# Substitutions in a minibinder against a gamma-glutamylcyclotransferase family protein

The target is a gamma-glutamylcyclotransferase family protein from Myxococcota, possibly a single domain of it.

Target sequence: MVLFVYGTLMRGERAHELLGRARCLGLARTAPLFELADLGAYPALVRGGSTAVVGELYEPDWETLASLDIYEGCPDLFRRESIELDGGGRCEAYLMPAGQAMRLPRIASGDWRSRGG

Starting minibinder: QAPSPVVRSALKRLAKAVRLMRERRERRRANPGDEDPDVSRKRERAFDRIFRFMMKDLRAAMREQREARERRRQ

Predicted complex (target, then binder):
Amino acid sequence: MVLFVYGTLMRGERAHELLGRARCLGLARTAPLFELADLGAYPALVRGGSTAVVGELYEPDWETLASLDIYEGCPDLFRRESIELDGGGRCEAYLMPAGQAMRLPRIASGDWRSRGG
Amino acid sequence: QAPSPVVRSALKRLAKAVRLMRERRERRRANPGDEDPDVSRKRERAFDRIFRFMMKDLRAAMREQREARERRRQ
Repeated sequence: MVLFVYGTLMRGERAHELLGRARCLGLARTAPLFELADLGAYPALVRGGSTAVVGELYEPDWETLASLDIYEGCPDLFRRESIELDGGGRCEAYLMPAGQAMRLPRIASGDWRSRGG
Repeated sequence: QAPSPVVRSALKRLAKAVRLMRERRERRRANPGDEDPDVSRKRERAFDRIFRFMMKDLRAAMREQREARERRRQ
């Protein structure tokens, strides 16, 4: 399976090591069907809107994925769902339900590394 | 003193992971044989991996907070 990561799991970010030996497939962007919410310590991908979110693609095994689901607080905080990538194709990503993210600031660029802080 | 957003996030993730695993272990004891022993072993390894990471991350977050506070005093 292919996982799109866009926050603390990206290369150089705090939780990247949790991907273990998962193969990196490179840089990617979502289709422009999302928003990126800012929770201060980490971002959240939210359905809706018109932002193409910047991230990276990986191929974790199921043991790594089980660990990531715990890290992401699934299913209460994040849910792993199928998403469309820019240029077509689908993969999985961790999303926050829109109601939970409604009052959070947005990262208009769609790029967690460009959030200014 | 109030924890930084990063420290607060690390504490919340750790607490949730511990609760999840405690609940899973309780269900396993109450219903022996409901889960394949190999699956149980793999889930315990995933938890151990996450717990070790979360403790490391919490310690790093606390160190960063201390260093930031000291810089503000200078």

All structures and binding outcomes here are computed predictions, and none comes from an experiment.

## 1. R13K and A60V

Together, R13K in the binder's first helix and A60V in its second are predicted to boost binding. Lys13 keeps arginine's hydrogen bond to the backbone of target Tyr71, but now lies against target Gly73 and Leu77 instead of Tyr42. Where alanine only grazes target Arg14, the larger Val60 rests against both Arg14 and Ala41, plausibly filling spare room. The pose shifts, bringing binder Val6 onto target Leu39 and Tyr42. This design becomes the running best.

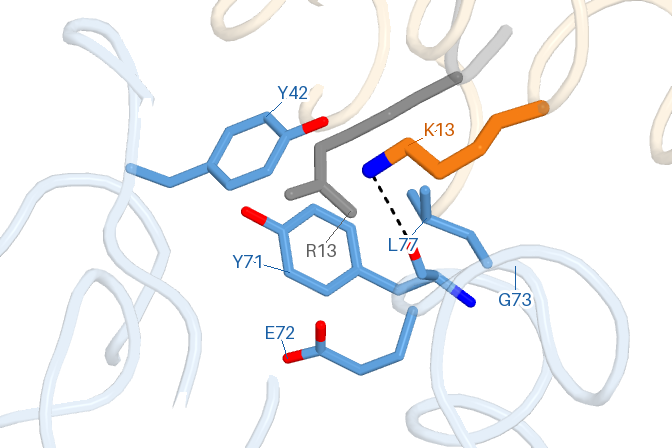
R13K beside target Tyr42, Tyr71, Gly73 and Leu77, with the old side chain gray, the new one orange and target residues blue. Dashes in these pictures mark polar contacts in a single prediction; the description keeps to bonds found in a majority of the models.

## 2. K42R, D57A, A61L and E64D

With K42R, D57A, A61L and E64D in the second helix, the design is a far poorer predicted binder and cannot be docked reliably. In the running best, Asp57 forms a salt bridge with target Arg14 and a hydrogen bond with Tyr71, neither possible for an alanine side chain. That loss is a likely cause, though the other substitutions may contribute.

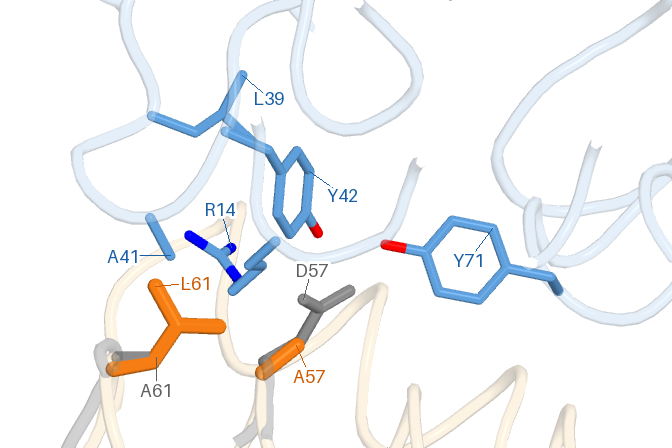
D57A and A61L laid onto the earlier pose, near target Arg14, Ala41 and Tyr71.

## 3. K13D, A46R, R49K and R52N

The combination of K13D, A46R, R49K and R52N is predicted to diminish binding sharply, leaving no trustworthy pose. A short, negative aspartate seems ill suited to replace Lys13, which hydrogen-bonds to the backbone of target Tyr71. Binder Ala46 sits close to target Ser67, where arginine might crowd the interface. Neither effect is isolated.

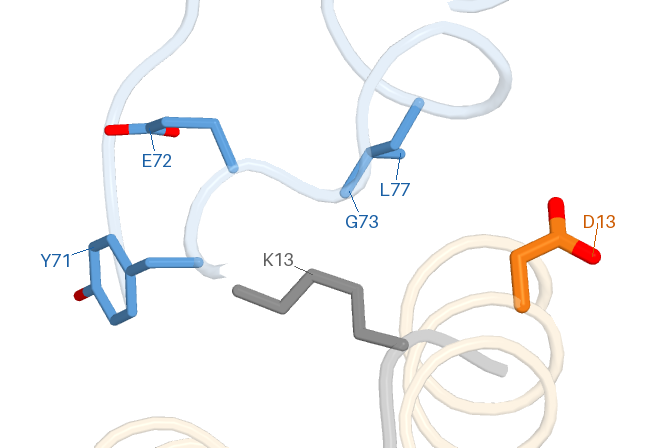
K13D laid onto the earlier pose, near target Tyr71, Glu72, Gly73 and Leu77.

## 4. M54F and A61Y

M54F and A61Y, both in the second helix, give a much poorer predicted binder. Flexible Met54 fits against target Ile70 and Tyr71, while the rigid phenylalanine meets only Tyr71. Tyr61 finds no lasting partner, giving up alanine's faint touch on target Ala41. The pose shifts and binder Val6 leaves target Leu39 and Tyr42, suggesting that the added bulk unseats the helices.

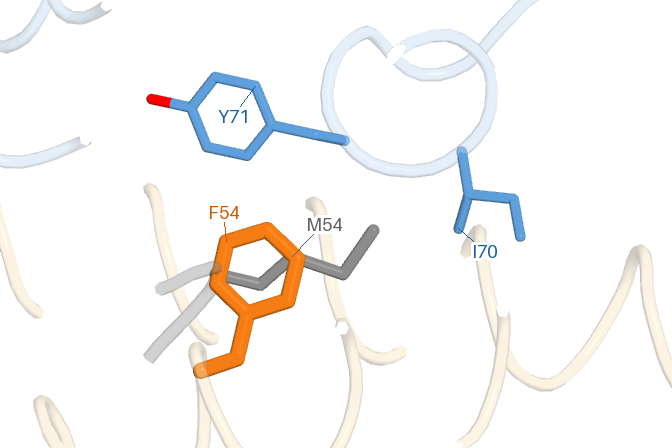
M54F beside target Ile70 and Tyr71.

## 5. I50M and F53A

Introducing I50M and F53A in the second helix is predicted to diminish binding. In the running best, Ile50 lies against target Ser67, Ile70 and Tyr71, and the Phe53 ring nestles among Arg14, Ala15, Glu17, Leu18 and Tyr71. The binder now adopts a different pose in which neither replacement holds onto the target. Removing the ring probably takes away a central anchor.

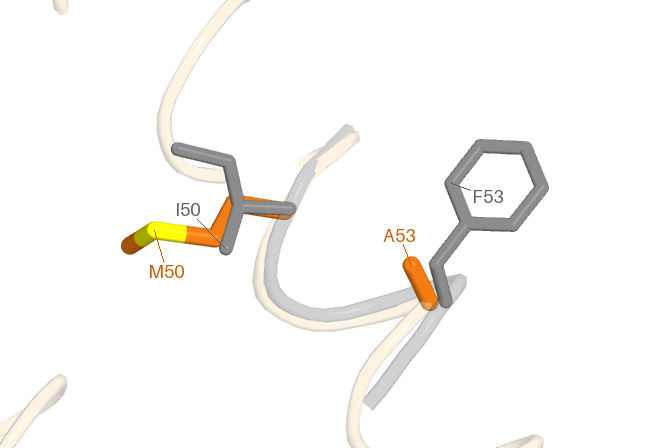
F53A and I50M, with the old binder laid onto the new pose and no target residue near enough to draw.

## 6. K16L and D57F

K16L and D57F, one in each helix, are predicted to diminish binding severely, and the placement becomes uncertain. Lys16 hydrogen-bonds to the backbone of target Cys74 and pairs with Asp76, while Asp57 engages target Arg14 and Tyr71. Hydrophobic side chains cannot supply those polar bonds and may leave the target's groups unsatisfied.

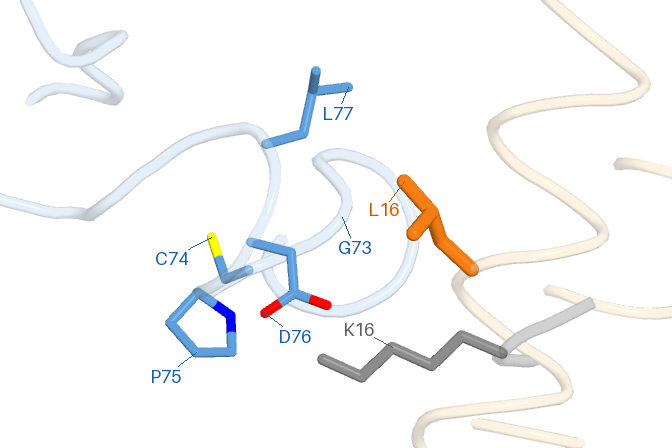
K16L beside target Gly73, Cys74, Pro75 and Asp76.

## 7. R8L, K13R, K56E and V60E

The design carrying R8L, K13R, K56E and V60E is a far poorer predicted binder. Position 8 stays off the interface, and Arg13 keeps lysine's contacts while adding target Tyr42 and Glu72. The visible losses lie in the second helix: Glu56 only skims target Arg14, Glu60 leaves it, and binder Glu64 loses its hydrogen bond to target Ala41. Neither new glutamate forms a salt bridge with Arg14, so opposite charge apparently fails to replace close packing here.

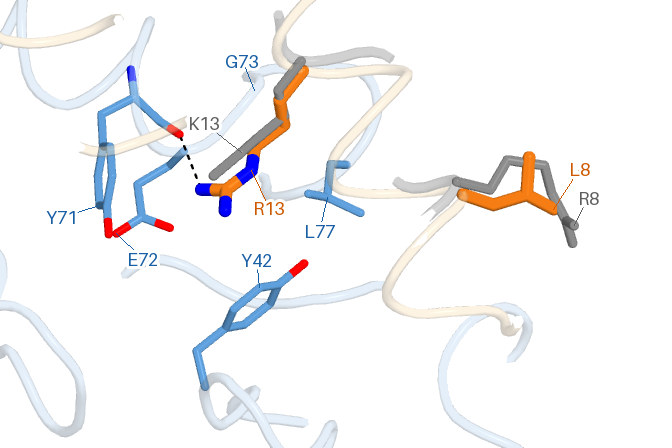
K13R and R8L, with target Tyr42, Tyr71, Glu72, Gly73 and Leu77.

## 8. R52K and E64I

R52K and E64I in the second helix yield a better predicted binder. Arg52 only brushes target Glu17, whereas Lys52 forms a salt bridge with it. Ile64 trades glutamate's hydrogen bond to the backbone of target Ala41 for nonpolar contact with that residue, and stays against Gly40. These small loop residues plausibly welcome a hydrophobic neighbor. Either substitution could explain the gain, and both enter the running best.

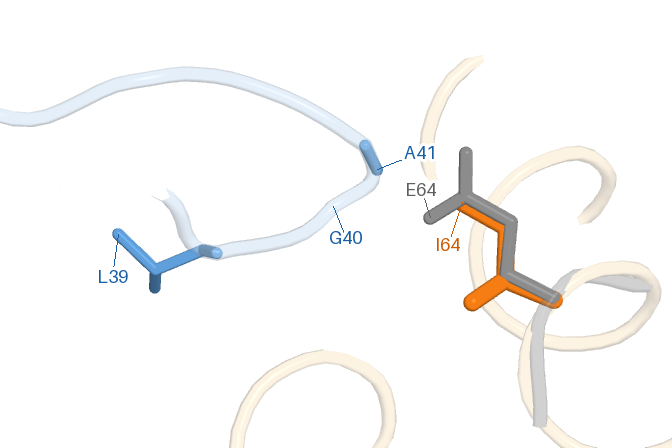
E64I beside target Leu39, Gly40 and Ala41.

## 9. P5M, S9E, S40A and R49L

P5M, S9E, S40A and R49L are together predicted to boost binding. Near the start of the first helix, proline has no steady partner, but the longer Met5 reaches target Leu39, Met96 and Gln100. This largely hydrophobic patch is the most evident gain, although its share is not isolated. Glu9 keeps serine's contact with target Leu77, Ala40 stays clear of the target, and Leu49 is as peripheral as the arginine it replaces. Although binder Ile50 loses target Tyr71, this becomes the running best.

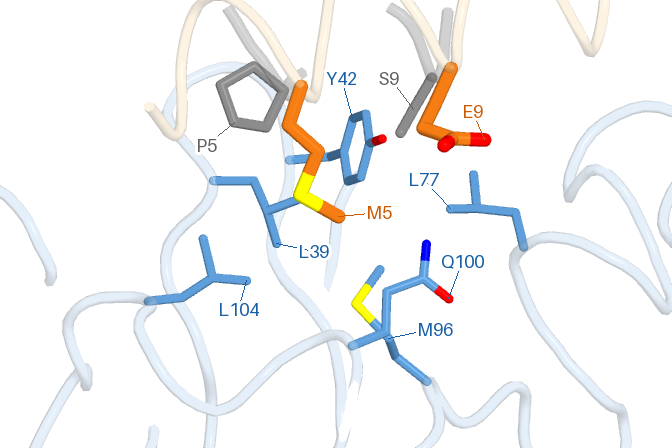
S9E and P5M among target Leu39, Tyr42, Leu77, Met96 and Gln100.

## 10. V39E and F53H

V39E and F53H leave predicted binding essentially unchanged. His53 keeps phenylalanine's contacts with target Ala15, Leu18 and Tyr71, and hydrogen-bonds to Glu17 and the Arg14 backbone, so a polar ring appears to fit this site too. Binder Glu39, replacing a valine off the interface, brings a like charge near target Glu63, which could be unfavorable. The running best stands.

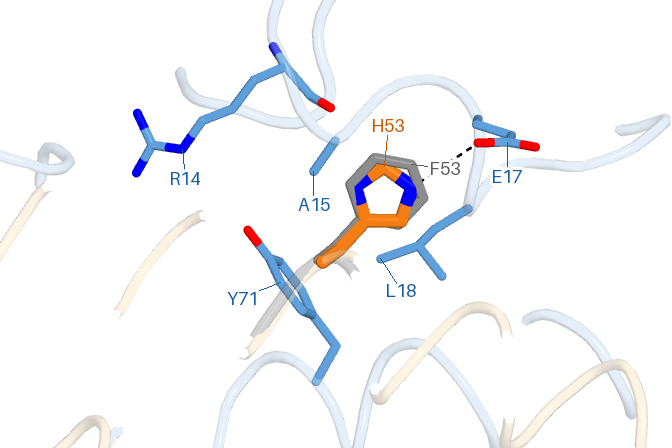
F53H among target Arg14, Ala15, Glu17, Leu18 and Tyr71.

## 11. D34E and M55H

D34E in the binder's loop and M55H in its second helix are predicted to diminish binding greatly, with no dependable pose. Neither original residue has a stable contact with the target, so the contacts do not explain this result. An effect on the binder's own fold is possible.

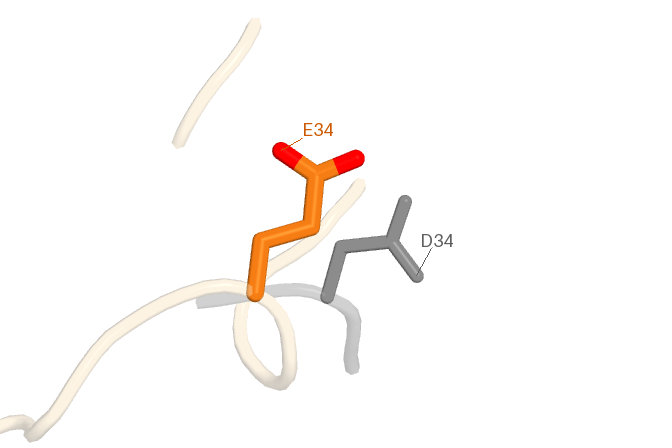
D34E, with no target residue close enough to draw.

## 12. K16Q and V60E

Pairing K16Q with V60E makes a poorer predicted binder. Neutral Gln16 loses lysine's salt bridge to target Asp76 and its hydrogen bond to Cys74, which it now only grazes. As in design 7, Glu60 keeps target Ala41 but loses Arg14, consistent with valine suiting this spot better.

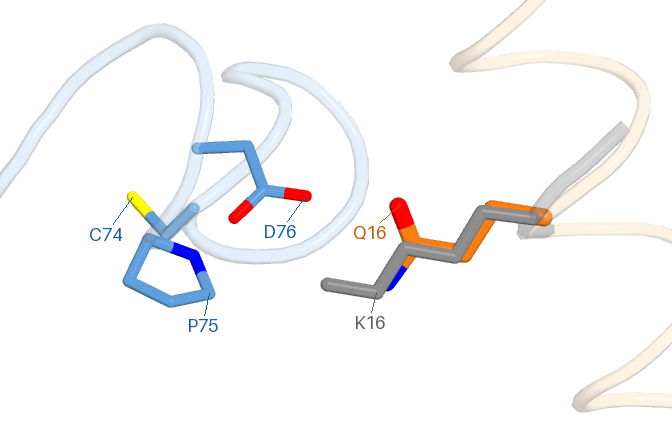
K16Q beside target Cys74, Pro75 and Asp76.

## 13. L49Q and F53Q

L49Q and F53Q produce a much poorer predicted binder whose position on the target is unresolved. Leu49 only skirts target Glu17 and Leu18, so the deeply engaged Phe53 is the likelier loss. Glutamine can hydrogen-bond as histidine does, but lacks a flat ring to set against target Leu18 and Tyr71.

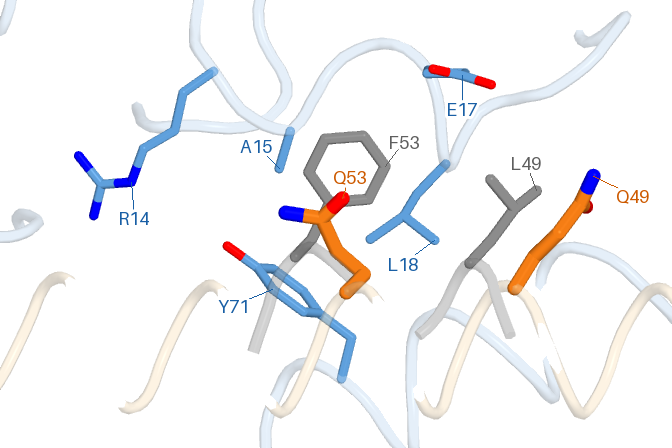
F53Q and L49Q laid onto the earlier pose, near target Arg14, Glu17, Leu18 and Tyr71.

## 14. K16R and F53H

With K16R and F53H, predicted binding holds about level. His53 repeats its contacts from design 10, and binder Leu49 settles closer to target Glu17 and Leu18. Arg16 preserves the hydrogen bond to the backbone of target Cys74 but not the salt bridge to Asp76. That bridge may be dispensable, unless the gains elsewhere offset its loss. The running best is retained.

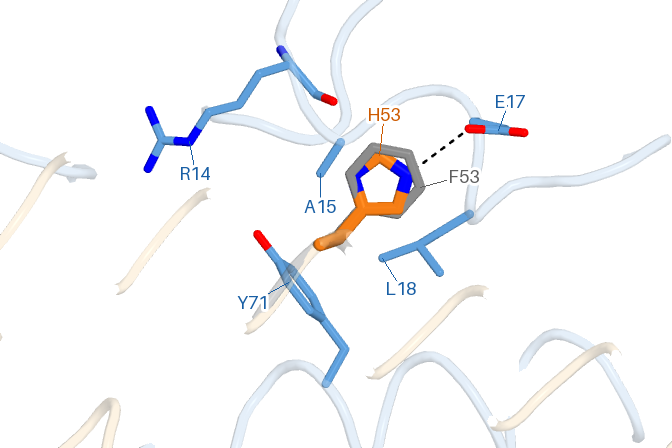
F53H with target Arg14, Ala15, Glu17, Leu18 and Tyr71.

## 15. E9K and A17N

E9K and A17N in the first helix are predicted to diminish binding steeply, and no credible pose emerges. Glu9 rests against target Leu77, and Ala17 lightly touches target Ile70. Lysine adds positive charge to an already basic helix, while asparagine is more polar and less helix-friendly than alanine. Either might matter, but the sparse contacts cannot settle it.

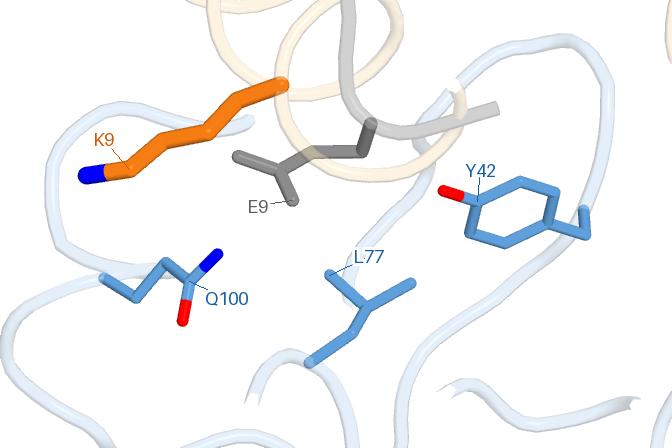
E9K laid onto the earlier pose, near target Tyr42, Leu77 and Gln100.

## 16. A17W and M54F

A17W with M54F gives a far poorer predicted binder that cannot be placed with confidence. Binder Ala17 and Met54 both border target Ile70, and two large rings may overcrowd that spot. M54F also accompanies the loss in design 4, though it is never tested alone.

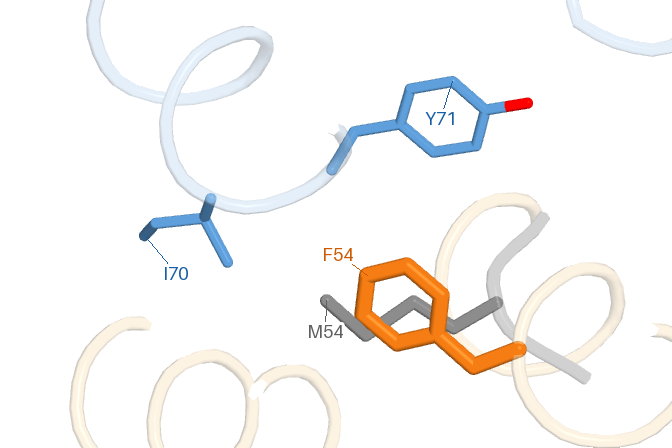
M54F next to target Ile70 and Tyr71.

## The overall best and what the target wants

Design 9 is the overall best, a far better predicted binder than the start, with a confidently modelled interface. It carries P5M, S9E, R13K, S40A, R49L, R52K, A60V and E64I.

Final sequence: QAPSMVVREALKKLAKAVRLMRERRERRRANPGDEDPDVARKRERAFDLIFKFMMKDLRVAMRIQREARERRRQ

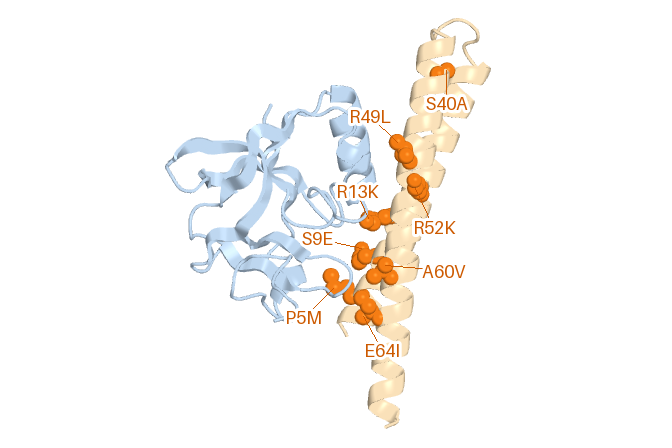
The final complex, with the target pale blue, the binder pale orange and side chains that differ from the start as orange spheres.

The predictions favor a nonpolar center around target Ile70 and Tyr71, supplied by binder Leu20, Phe47, Ile50, Phe53 and Met54. Position 53 appears to need a ring, with phenylalanine and histidine faring similarly. Hydrophobic side chains also suit the edges: Met5 and Val6 at target Leu39, Val60 at Arg14 and Ala41, and Ile64 at Gly40 and Ala41.

The favored polar residues have specific partners. Binder Asp57 engages target Arg14 and Tyr71, Lys52 pairs with Glu17, and Lys13 hydrogen-bonds to the Tyr71 backbone. Position 16 seems to want a long, positive side chain that reaches the backbone of target Cys74.

Because the substitutions come in groups, the cautions are inferences. The predictions argue against losing the ring at binder position 53 or the aspartate at 57, and against neutral residues at 16, acidic ones at 13 or 60, and bulky aromatics at 17, 54 or 61.